Swapping side chains in a minibinder against a cupin

The target is a cupin type-2 domain-containing protein from Chloroflexota.

Target sequence: MKVFHLPESVKFDQHRPHAEPLHVDKMGRVLLFGLRPGQTVAEHSAPSSPVYIVVLSGKGIFTGGDGIEHVLGPGAMLVINPDESHAIRALEDALTFVAILHGSPWS

Starting binder sequence: QSMTQKELLEKLIELLKKYGMDASAVEALKDDSSPYFIVLKAEEEKVEKSEELSEEEKNELKDIIQKSIISQI

The predicted pose of the binder on its target:
């Protein structure tokens, strides 16, 4: 059993979003994201897995494959479909969220 | 336009060699990518702790490493 205290585990970078792999194995991937205000994760898609996201702090704009922008804050959860294009932008506050995916991209 | 995972790894290998760092762990990902996130996290930690790299060199390497991680999420 692994335990993470997510507020204390969050890392930020001055120049770019930071994605921290917390746990990775053949069955799943768990990453912790820290974005400073205004930072963006550019549009992309995850191969062969949904992405489960839970917002921990701050507010961000989450955009999926239909191009509709969702302003989400703490306690919001979303599911991004396999291969669905998505982008993320932090608003006025630092945005933190956890992302969970099935499997390894290489298995 | 976004770079492919293969292009990002090749760029990372190129930069590691250019800056005199051991690229063998990243090169091995081209043949067996099962430790992909473990290797990239380890490389990022080595870059952060380096006393030999300039801040500009660290930023360039961290950009490619983070893009490589995010490209698979």
């Amino acid at each position: 059993m692994k335990v993470f205290h997510l507020p204390e585990s969050v890392k930020f970078d001055q120049h770019r979003p930071h994605a921290e792999p917390l746990h990775v194995d053949k069955m799943g991937r768990v990453l912790l994201f820290g974005l400073r205000p205004g930072q963006t994760v550019a549009e992309h898609s995850a191969p062969s897995s949904p992405v489960y996201i839970v917002v921990l702090s701050g507010k961000g704009i989450f955009t999926g494959g239909d191009g509709i922008e969702h302003v989400l804050g703490p306690g919001a959860m979303l599911v991004i479909n396999p291969d669905e294009s998505h982008a993320i932008r932090a608003l006025e506050d630092a945005l933190t969220f956890v992302a969970i995916l099935h499997g390894s991209p290489w298995s | 336009q976004s770079m492919t995972q293969k292009e990002l790894l090749e760029k990372l290998i190129e930069l590691l060699k250019k800056y005199g760092m051991d690229a063998s762990a990243v090169e091995a990902l081209k043949d067996d990518s099962s430790p992909y996130f473990i290797v990239l996290k380890a490389e990022e930690e080595k870059v952060e702790k380096s006393e030999e790299l300039s801040e500009e060199e660290k930023n360039e390497l961290k950009d490619i490493i983070q893009k490589s991680i995010i490209s698979q999420i």

All structures and outcomes here are predictions from a structural model, plausible but never checked by experiment.

The first step made the swaps Glu44Pro, Gln66Ala and Gln72Asn in the binder, and computed binding went down sharply. The model could not place the variant reliably. In the starting design, Gln66 had hydrogen-bonded to the backbone of target Ala19, and Gln72 had rested against target Trp106. Shortening both may have cost those contacts, and proline may have disturbed the binder's third helix. The starting design remained the template, the best so far and the basis for the next step.

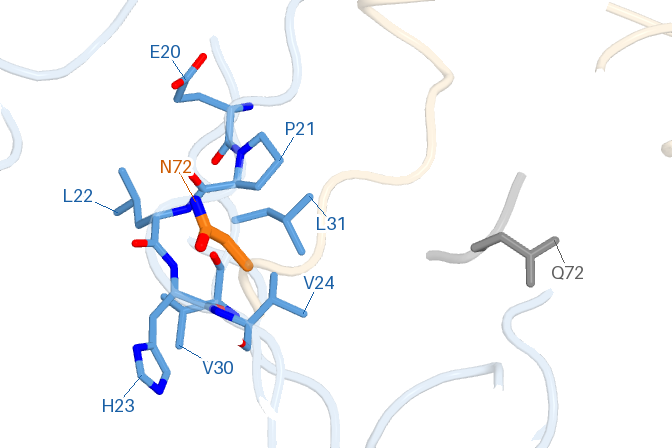
Gln72Asn near target Pro21, Val24 and Leu31, with the variant laid onto the earlier pose, the old side chain gray, the new one orange and target residues blue. Throughout, dashed lines are the polar contacts of just the one model drawn; the discussion ignores those that don't recur across predictions.

Tyr36Asn and Phe37Leu, both in the third helix, came next, and computed binding went up. Asn36 gave up the tyrosine's contact with target Trp106. Leu37 kept target Val24 and Arg29 but no longer reached Pro21 or Pro105, while binder Ile38 and Lys41 settled against target Val24 and Pro21, respectively. The smaller leucine may have let the helix sit closer, though neither swap was tested alone. This variant became the template.

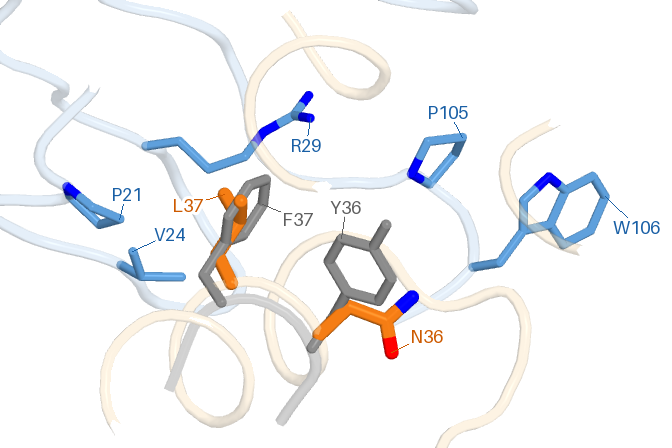
Phe37Leu and Tyr36Asn with target Pro21, Val24, Arg29, Pro105 and Trp106.

Ile38Gln, Glu44Asp and Lys62Gln were together expected to hurt. Polar Gln38 only grazed target Val24, where isoleucine had made a hydrophobic contact, and neutral Gln62 lost the salt bridge to target Asp13. Asp44 no longer put a negative charge close to target Glu20, but any relief was apparently too small. The template stayed.

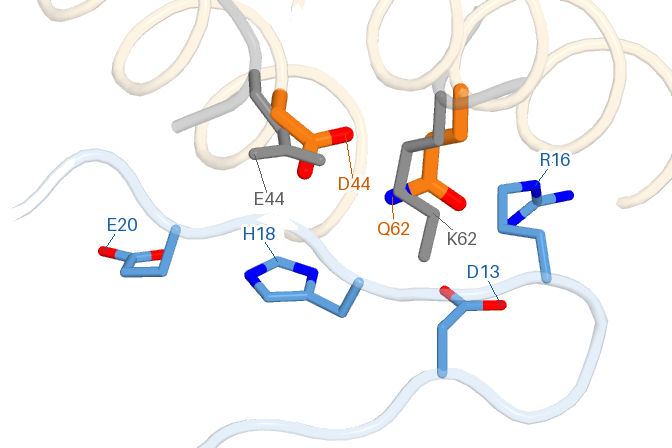
Lys62Gln and Glu44Asp with target Asp13, Arg16, His18 and Glu20.

With Gln66Ile, Ile69Val and Ile70His in the fourth helix, computed binding went down steeply. Isoleucine has no side-chain polar group, so Gln66's hydrogen bonds to target His18 and the Ala19 backbone vanished. The shorter Val69 lost target Pro21. His70 added target Pro17 and Val41 to its contact with Phe33, but brought a polar ring into greasy surroundings. The swaps were dropped.

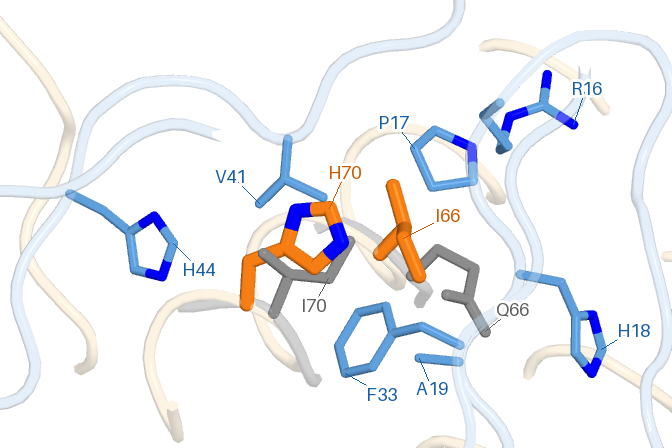
Gln66Ile and Ile70His with target Arg16, His18, Ala19, Phe33, Val41 and His44.

The combination of Ser33Asp, Leu37Phe and Ile69Leu was expected to hurt a great deal and was discarded. Asp33 lost the serine's hydrogen bond to target Arg29 and formed no salt bridge in its place. Phe37 touched more of the target, including Pro21 and Leu31, while Leu69 kept target Pro21. Binder Gln72 lost its backbone hydrogen bond to target Arg29, so the bulkier ring may have shifted the fit.

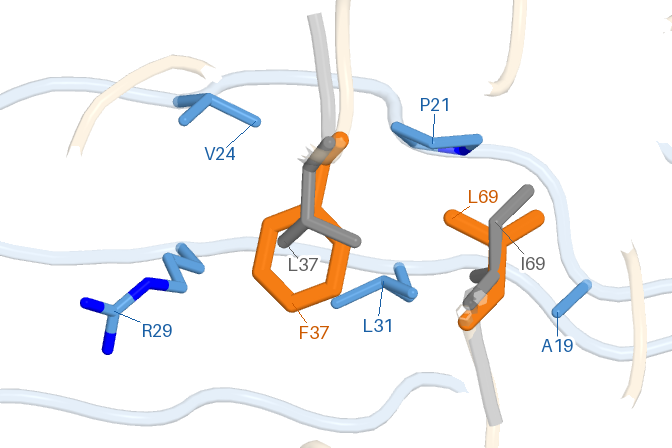
Leu37Phe and Ile69Leu with target Ala19, Pro21, Val24, Arg29 and Leu31.

Ser33Phe, Lys41Tyr and Lys62Gln sent computed binding far down, leaving the template unchanged. Lys41 had formed a salt bridge with target Glu20 and a hydrogen bond to the backbone of Pro21. Tyrosine lay against both and hydrogen-bonded to target His18, but offered no charge. The other swaps removed the bonds to target Arg29 and Asp13, and the loss of these polar links together probably mattered.

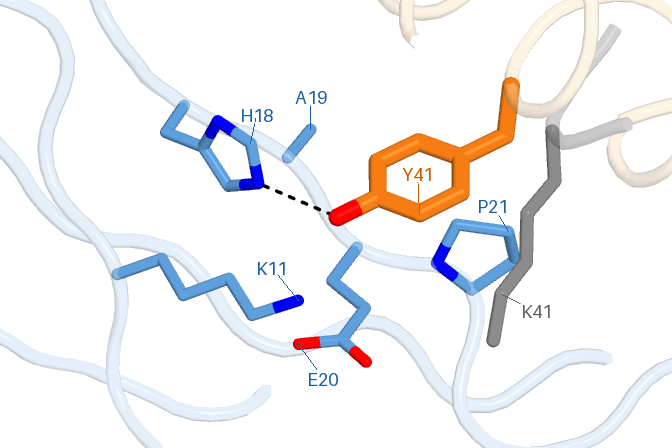
Lys41Tyr with target His18, Glu20 and Pro21.

The next step paired Ile70Val with Gln72Arg, and computed binding went down. Both positions kept their backbone hydrogen bonds, to target His44 and Arg29 respectively. However, valine, a carbon shorter, no longer lay against target Phe33, and arginine added no contact while bringing positive charge near target Arg29. Neither was kept.

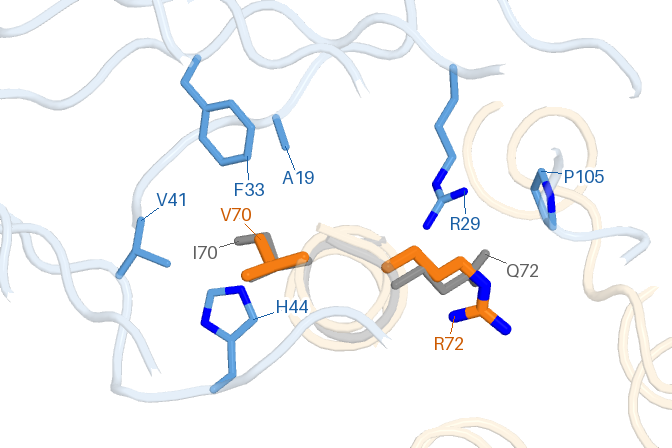
Ile70Val and Gln72Arg with target Arg29, Phe33, Val41 and His44.

Ile38Arg with Ile70Lys was expected to hurt severely, and the template stood. No dependable complex emerged. The isoleucines had covered target Val24 and Phe33, and charged groups are generally costly to bury against such nonpolar surfaces.

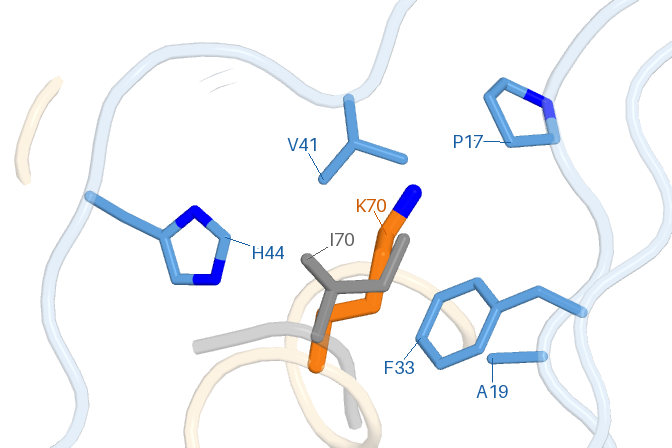
Ile70Lys with target Pro17, Ala19, Phe33, Val41 and His44.

Computed binding also went down sharply with Lys62Glu and Ile73Glu, which were rejected. The variant's position on the target was uncertain. In the template's pose, Glu62 would face the like charge of target Asp13, and Glu73 would put an acidic side chain among target Leu31, Phe33 and Leu101, where isoleucine had made hydrophobic contacts.

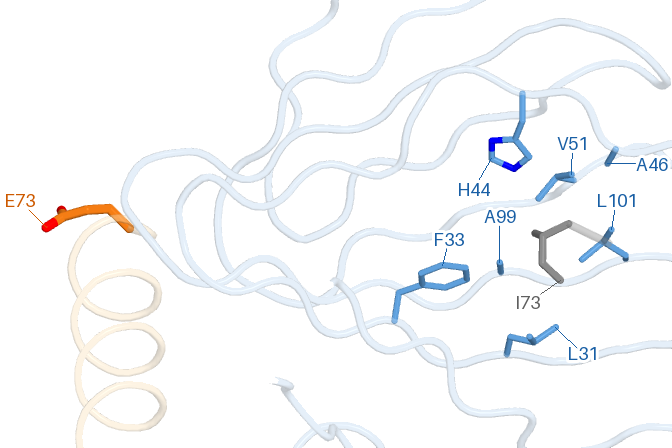
Ile73Glu near target Leu31, Phe33 and Leu101, with the variant laid onto the earlier pose.

Ile70Met, tried alone, was expected to hurt. Methionine kept target Phe33 and reached Pro17, Ala19 and Val41, but the backbone hydrogen bond to target His44 disappeared. That bond had survived in the unsuccessful valine and histidine variants, so isoleucine's particular size and shape may matter too. Ile70 stayed.

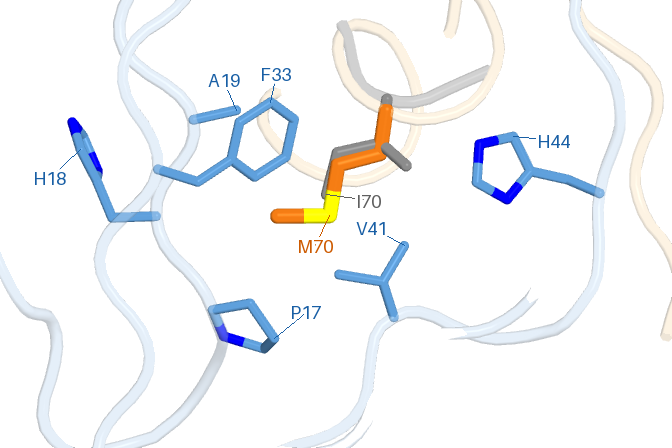
Ile70Met with target Pro17, Ala19, Phe33, Val41 and His44.

Lys62Arg left computed binding about the same, and the template kept lysine. Arginine only brushed target Asp13 and Arg16, losing both the salt bridge to the former and the repulsion from the latter. Those effects may have cancelled, which cautions against blaming position 62 for the earlier losses.

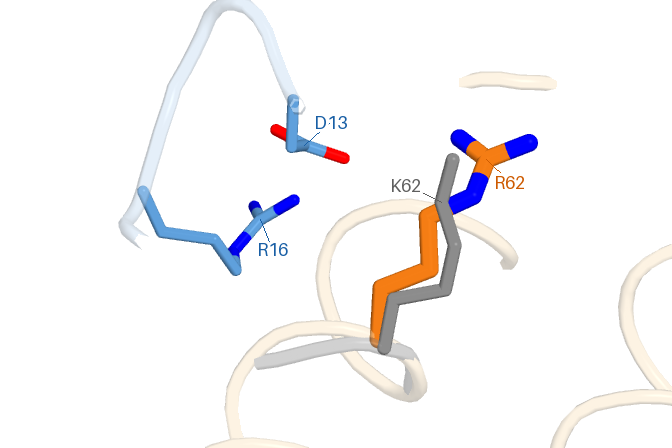
Lys62Arg with target Asp13 and Arg16.

Ile73Phe changed the binder's C-terminal residue, and computed binding went up. Isoleucine had touched target Leu31, Phe33 and Leu101. Phenylalanine kept Phe33 and entered a pocket lined by target Val41, His44, Val51, Ile53, His86, Ile88, Phe97 and Ala99, while its backbone hydrogen-bonded to His86. The large nonpolar ring appeared to fill a mostly hydrophobic cavity that isoleucine had left open. This became the template.

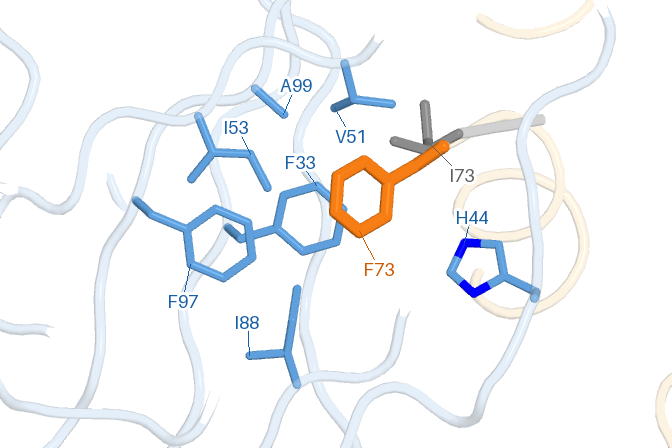
Ile73Phe with target Phe33, His44, Val51, Ile53, Ile88, Phe97 and Ala99.

Lys41Glu and Gln72Tyr were expected to hurt and were not carried forward. Glu41 turned the salt bridge with target Glu20 into a repulsion and lost the hydrogen bond to the Pro21 backbone. Tyr72 kept its contacts with target Arg29 and Trp106 and added Pro105. The charge reversal seemed the likelier cause, though it was not isolated.

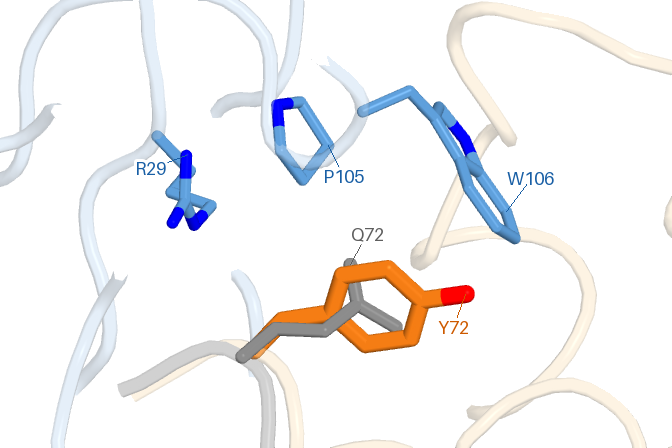
Gln72Tyr with target Arg29, Pro105 and Trp106.

After Leu29Glu, Asp63Tyr and Gln72Ile, computed binding went down, and the template was retained. Tyr63 lost the aspartate's salt bridge to target Arg16, and Ile72 traded target Trp106 for side-chain contact with Arg29 and Pro105. Binder position 29 had no lasting target contact either way, so any effect there was presumably on the binder's own fold.

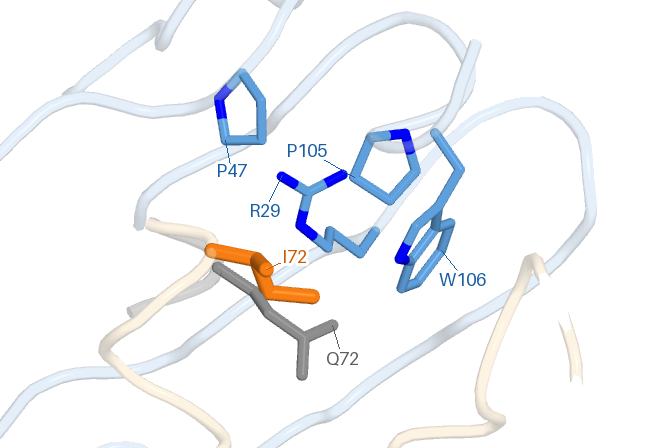
Gln72Ile with target Arg29, Pro105 and Trp106.

Lys62His with Ile69Thr was expected to hurt, and both were set aside. Histidine lost the salt bridge to target Asp13. Thr69 lay against target Ala19, which isoleucine had only skimmed, and binder Gln66 lost a hydrogen bond to target His18. Similar losses had been tolerated with Lys62Arg, so the contacts did not fully explain the result.

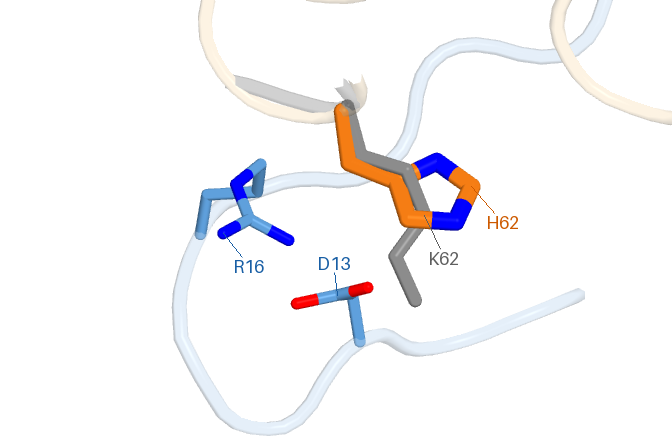
Lys62His with target Asp13 and Arg16.

Phe73Arg alone drove computed binding far down, and the model found no trustworthy placement. Arginine is large but charged, and probably could not replace the ring among target Phe33, Ile53, Ile88 and Phe97. The template kept phenylalanine.

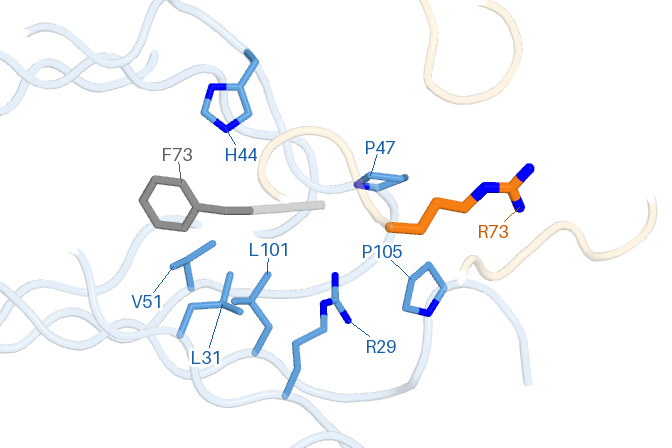
Phe73Arg near target Arg29, Leu31, His44, Val51 and Leu101, with the variant laid onto the earlier pose.

With Lys30Leu, Pro35Gly and Asn36Tyr, computed binding went up, giving a new template. Position 30 stayed clear of the target, and Gly35 just reached target Ser107, where proline had grazed Ser104 and Trp106. The restored Tyr36 lay against target Trp106, as Asn36 had come to do, but with a broader ring. Binder Ser33 gained a hydrogen bond to the backbone of target Pro105, perhaps through a more flexible loop, though no single swap could be credited.

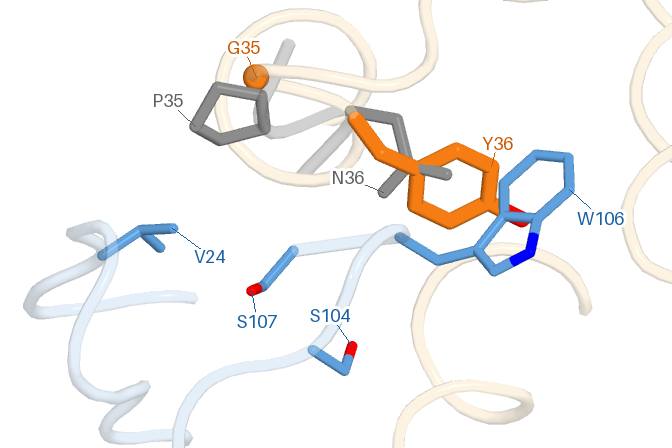
Asn36Tyr and Pro35Gly with target Ser104, Trp106 and Ser107.

Leu37Gln and Gln66Ala were expected to hurt badly, and the template held. Polar Gln37 left target Val24 and Arg29 for Pro21 and Leu31. Ala66 kept only target Arg16, losing contact with His18 and the hydrogen bond to the Ala19 backbone. Binder Ser33 and Lys41 also lost hydrogen bonds to the target backbone, suggesting a wider shift.

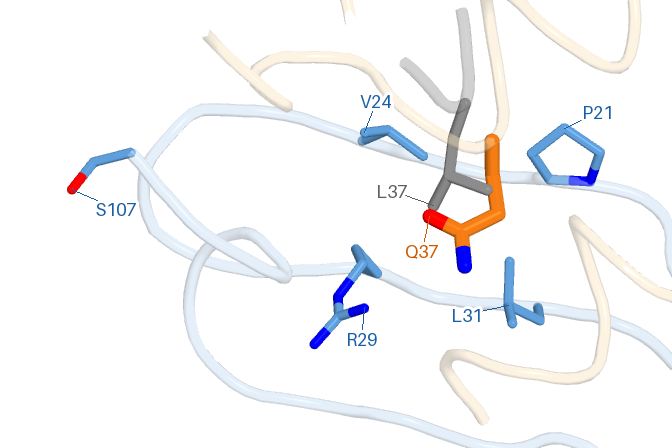
Leu37Gln with target Pro21, Val24, Arg29 and Leu31.

Gly35Val made computed binding go down and was not adopted. Valine lost glycine's light touch on target Ser107, and binder Ser33 lost its hydrogen bond to target Pro105. That bond had also been absent with proline, so the loop may need glycine's backbone freedom to form it.

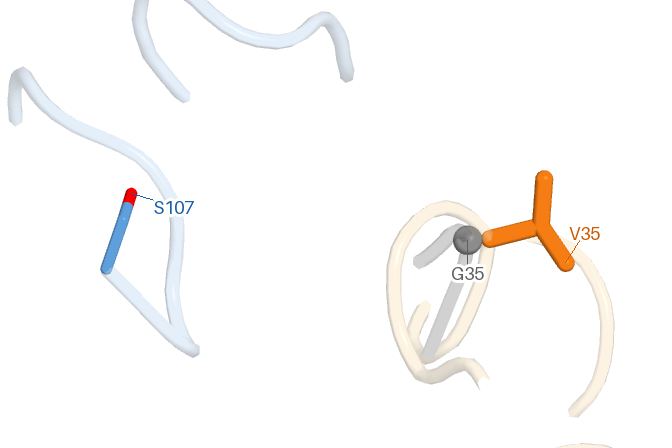
Gly35Val with target Ser107.

The best design overall was the template that carried Lys30Leu, Pro35Gly, Phe37Leu and Ile73Phe, with position 36 back at its original tyrosine. Its computed binding was far above that of the start, and its interface was predicted with confidence.

Final binder sequence: QSMTQKELLEKLIELLKKYGMDASAVEALLDDSSGYLIVLKAEEEKVEKSEELSEEEKNELKDIIQKSIISQF

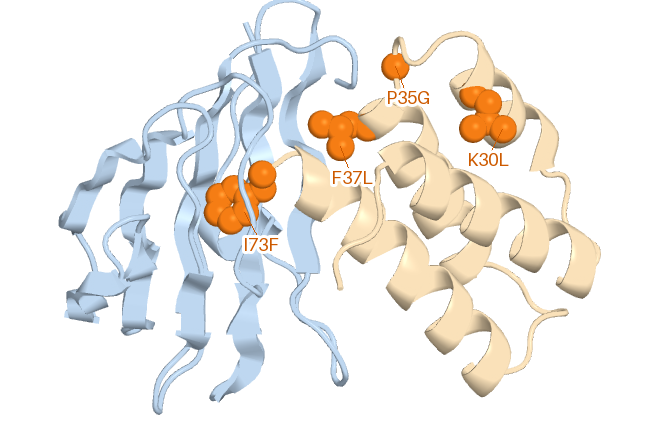
The final complex, with the target pale blue, the binder pale orange and side chains that differ from the start as orange spheres.

The predictions favored a binder with phenylalanine at position 73, filling the target's pocket around Phe33, Ile53 and Phe97, and isoleucine at 70, against target Phe33 with its backbone bonded to His44. Glycine at 35 suited the loop beside the target's tail, where binder Ser33 bonded to target Pro105 and Tyr36 met target Trp106. Positions 73, 70 and 35 had the clearest evidence, from single swaps.

Combined swaps pointed more tentatively to aliphatic Leu37 and Ile38 over target Val24, a positive Lys41 facing target Glu20, a negative Asp63 facing target Arg16, and Gln66 hydrogen-bonding to the backbone of target Ala19. No variant that replaced binder Ile69 or Gln72 improved on its template, while position 62 accepted lysine or arginine. The predictions argued against charged side chains at 38, 70 or 73, an acid at 41, and giving up hydrogen bonds merely to touch more of the target.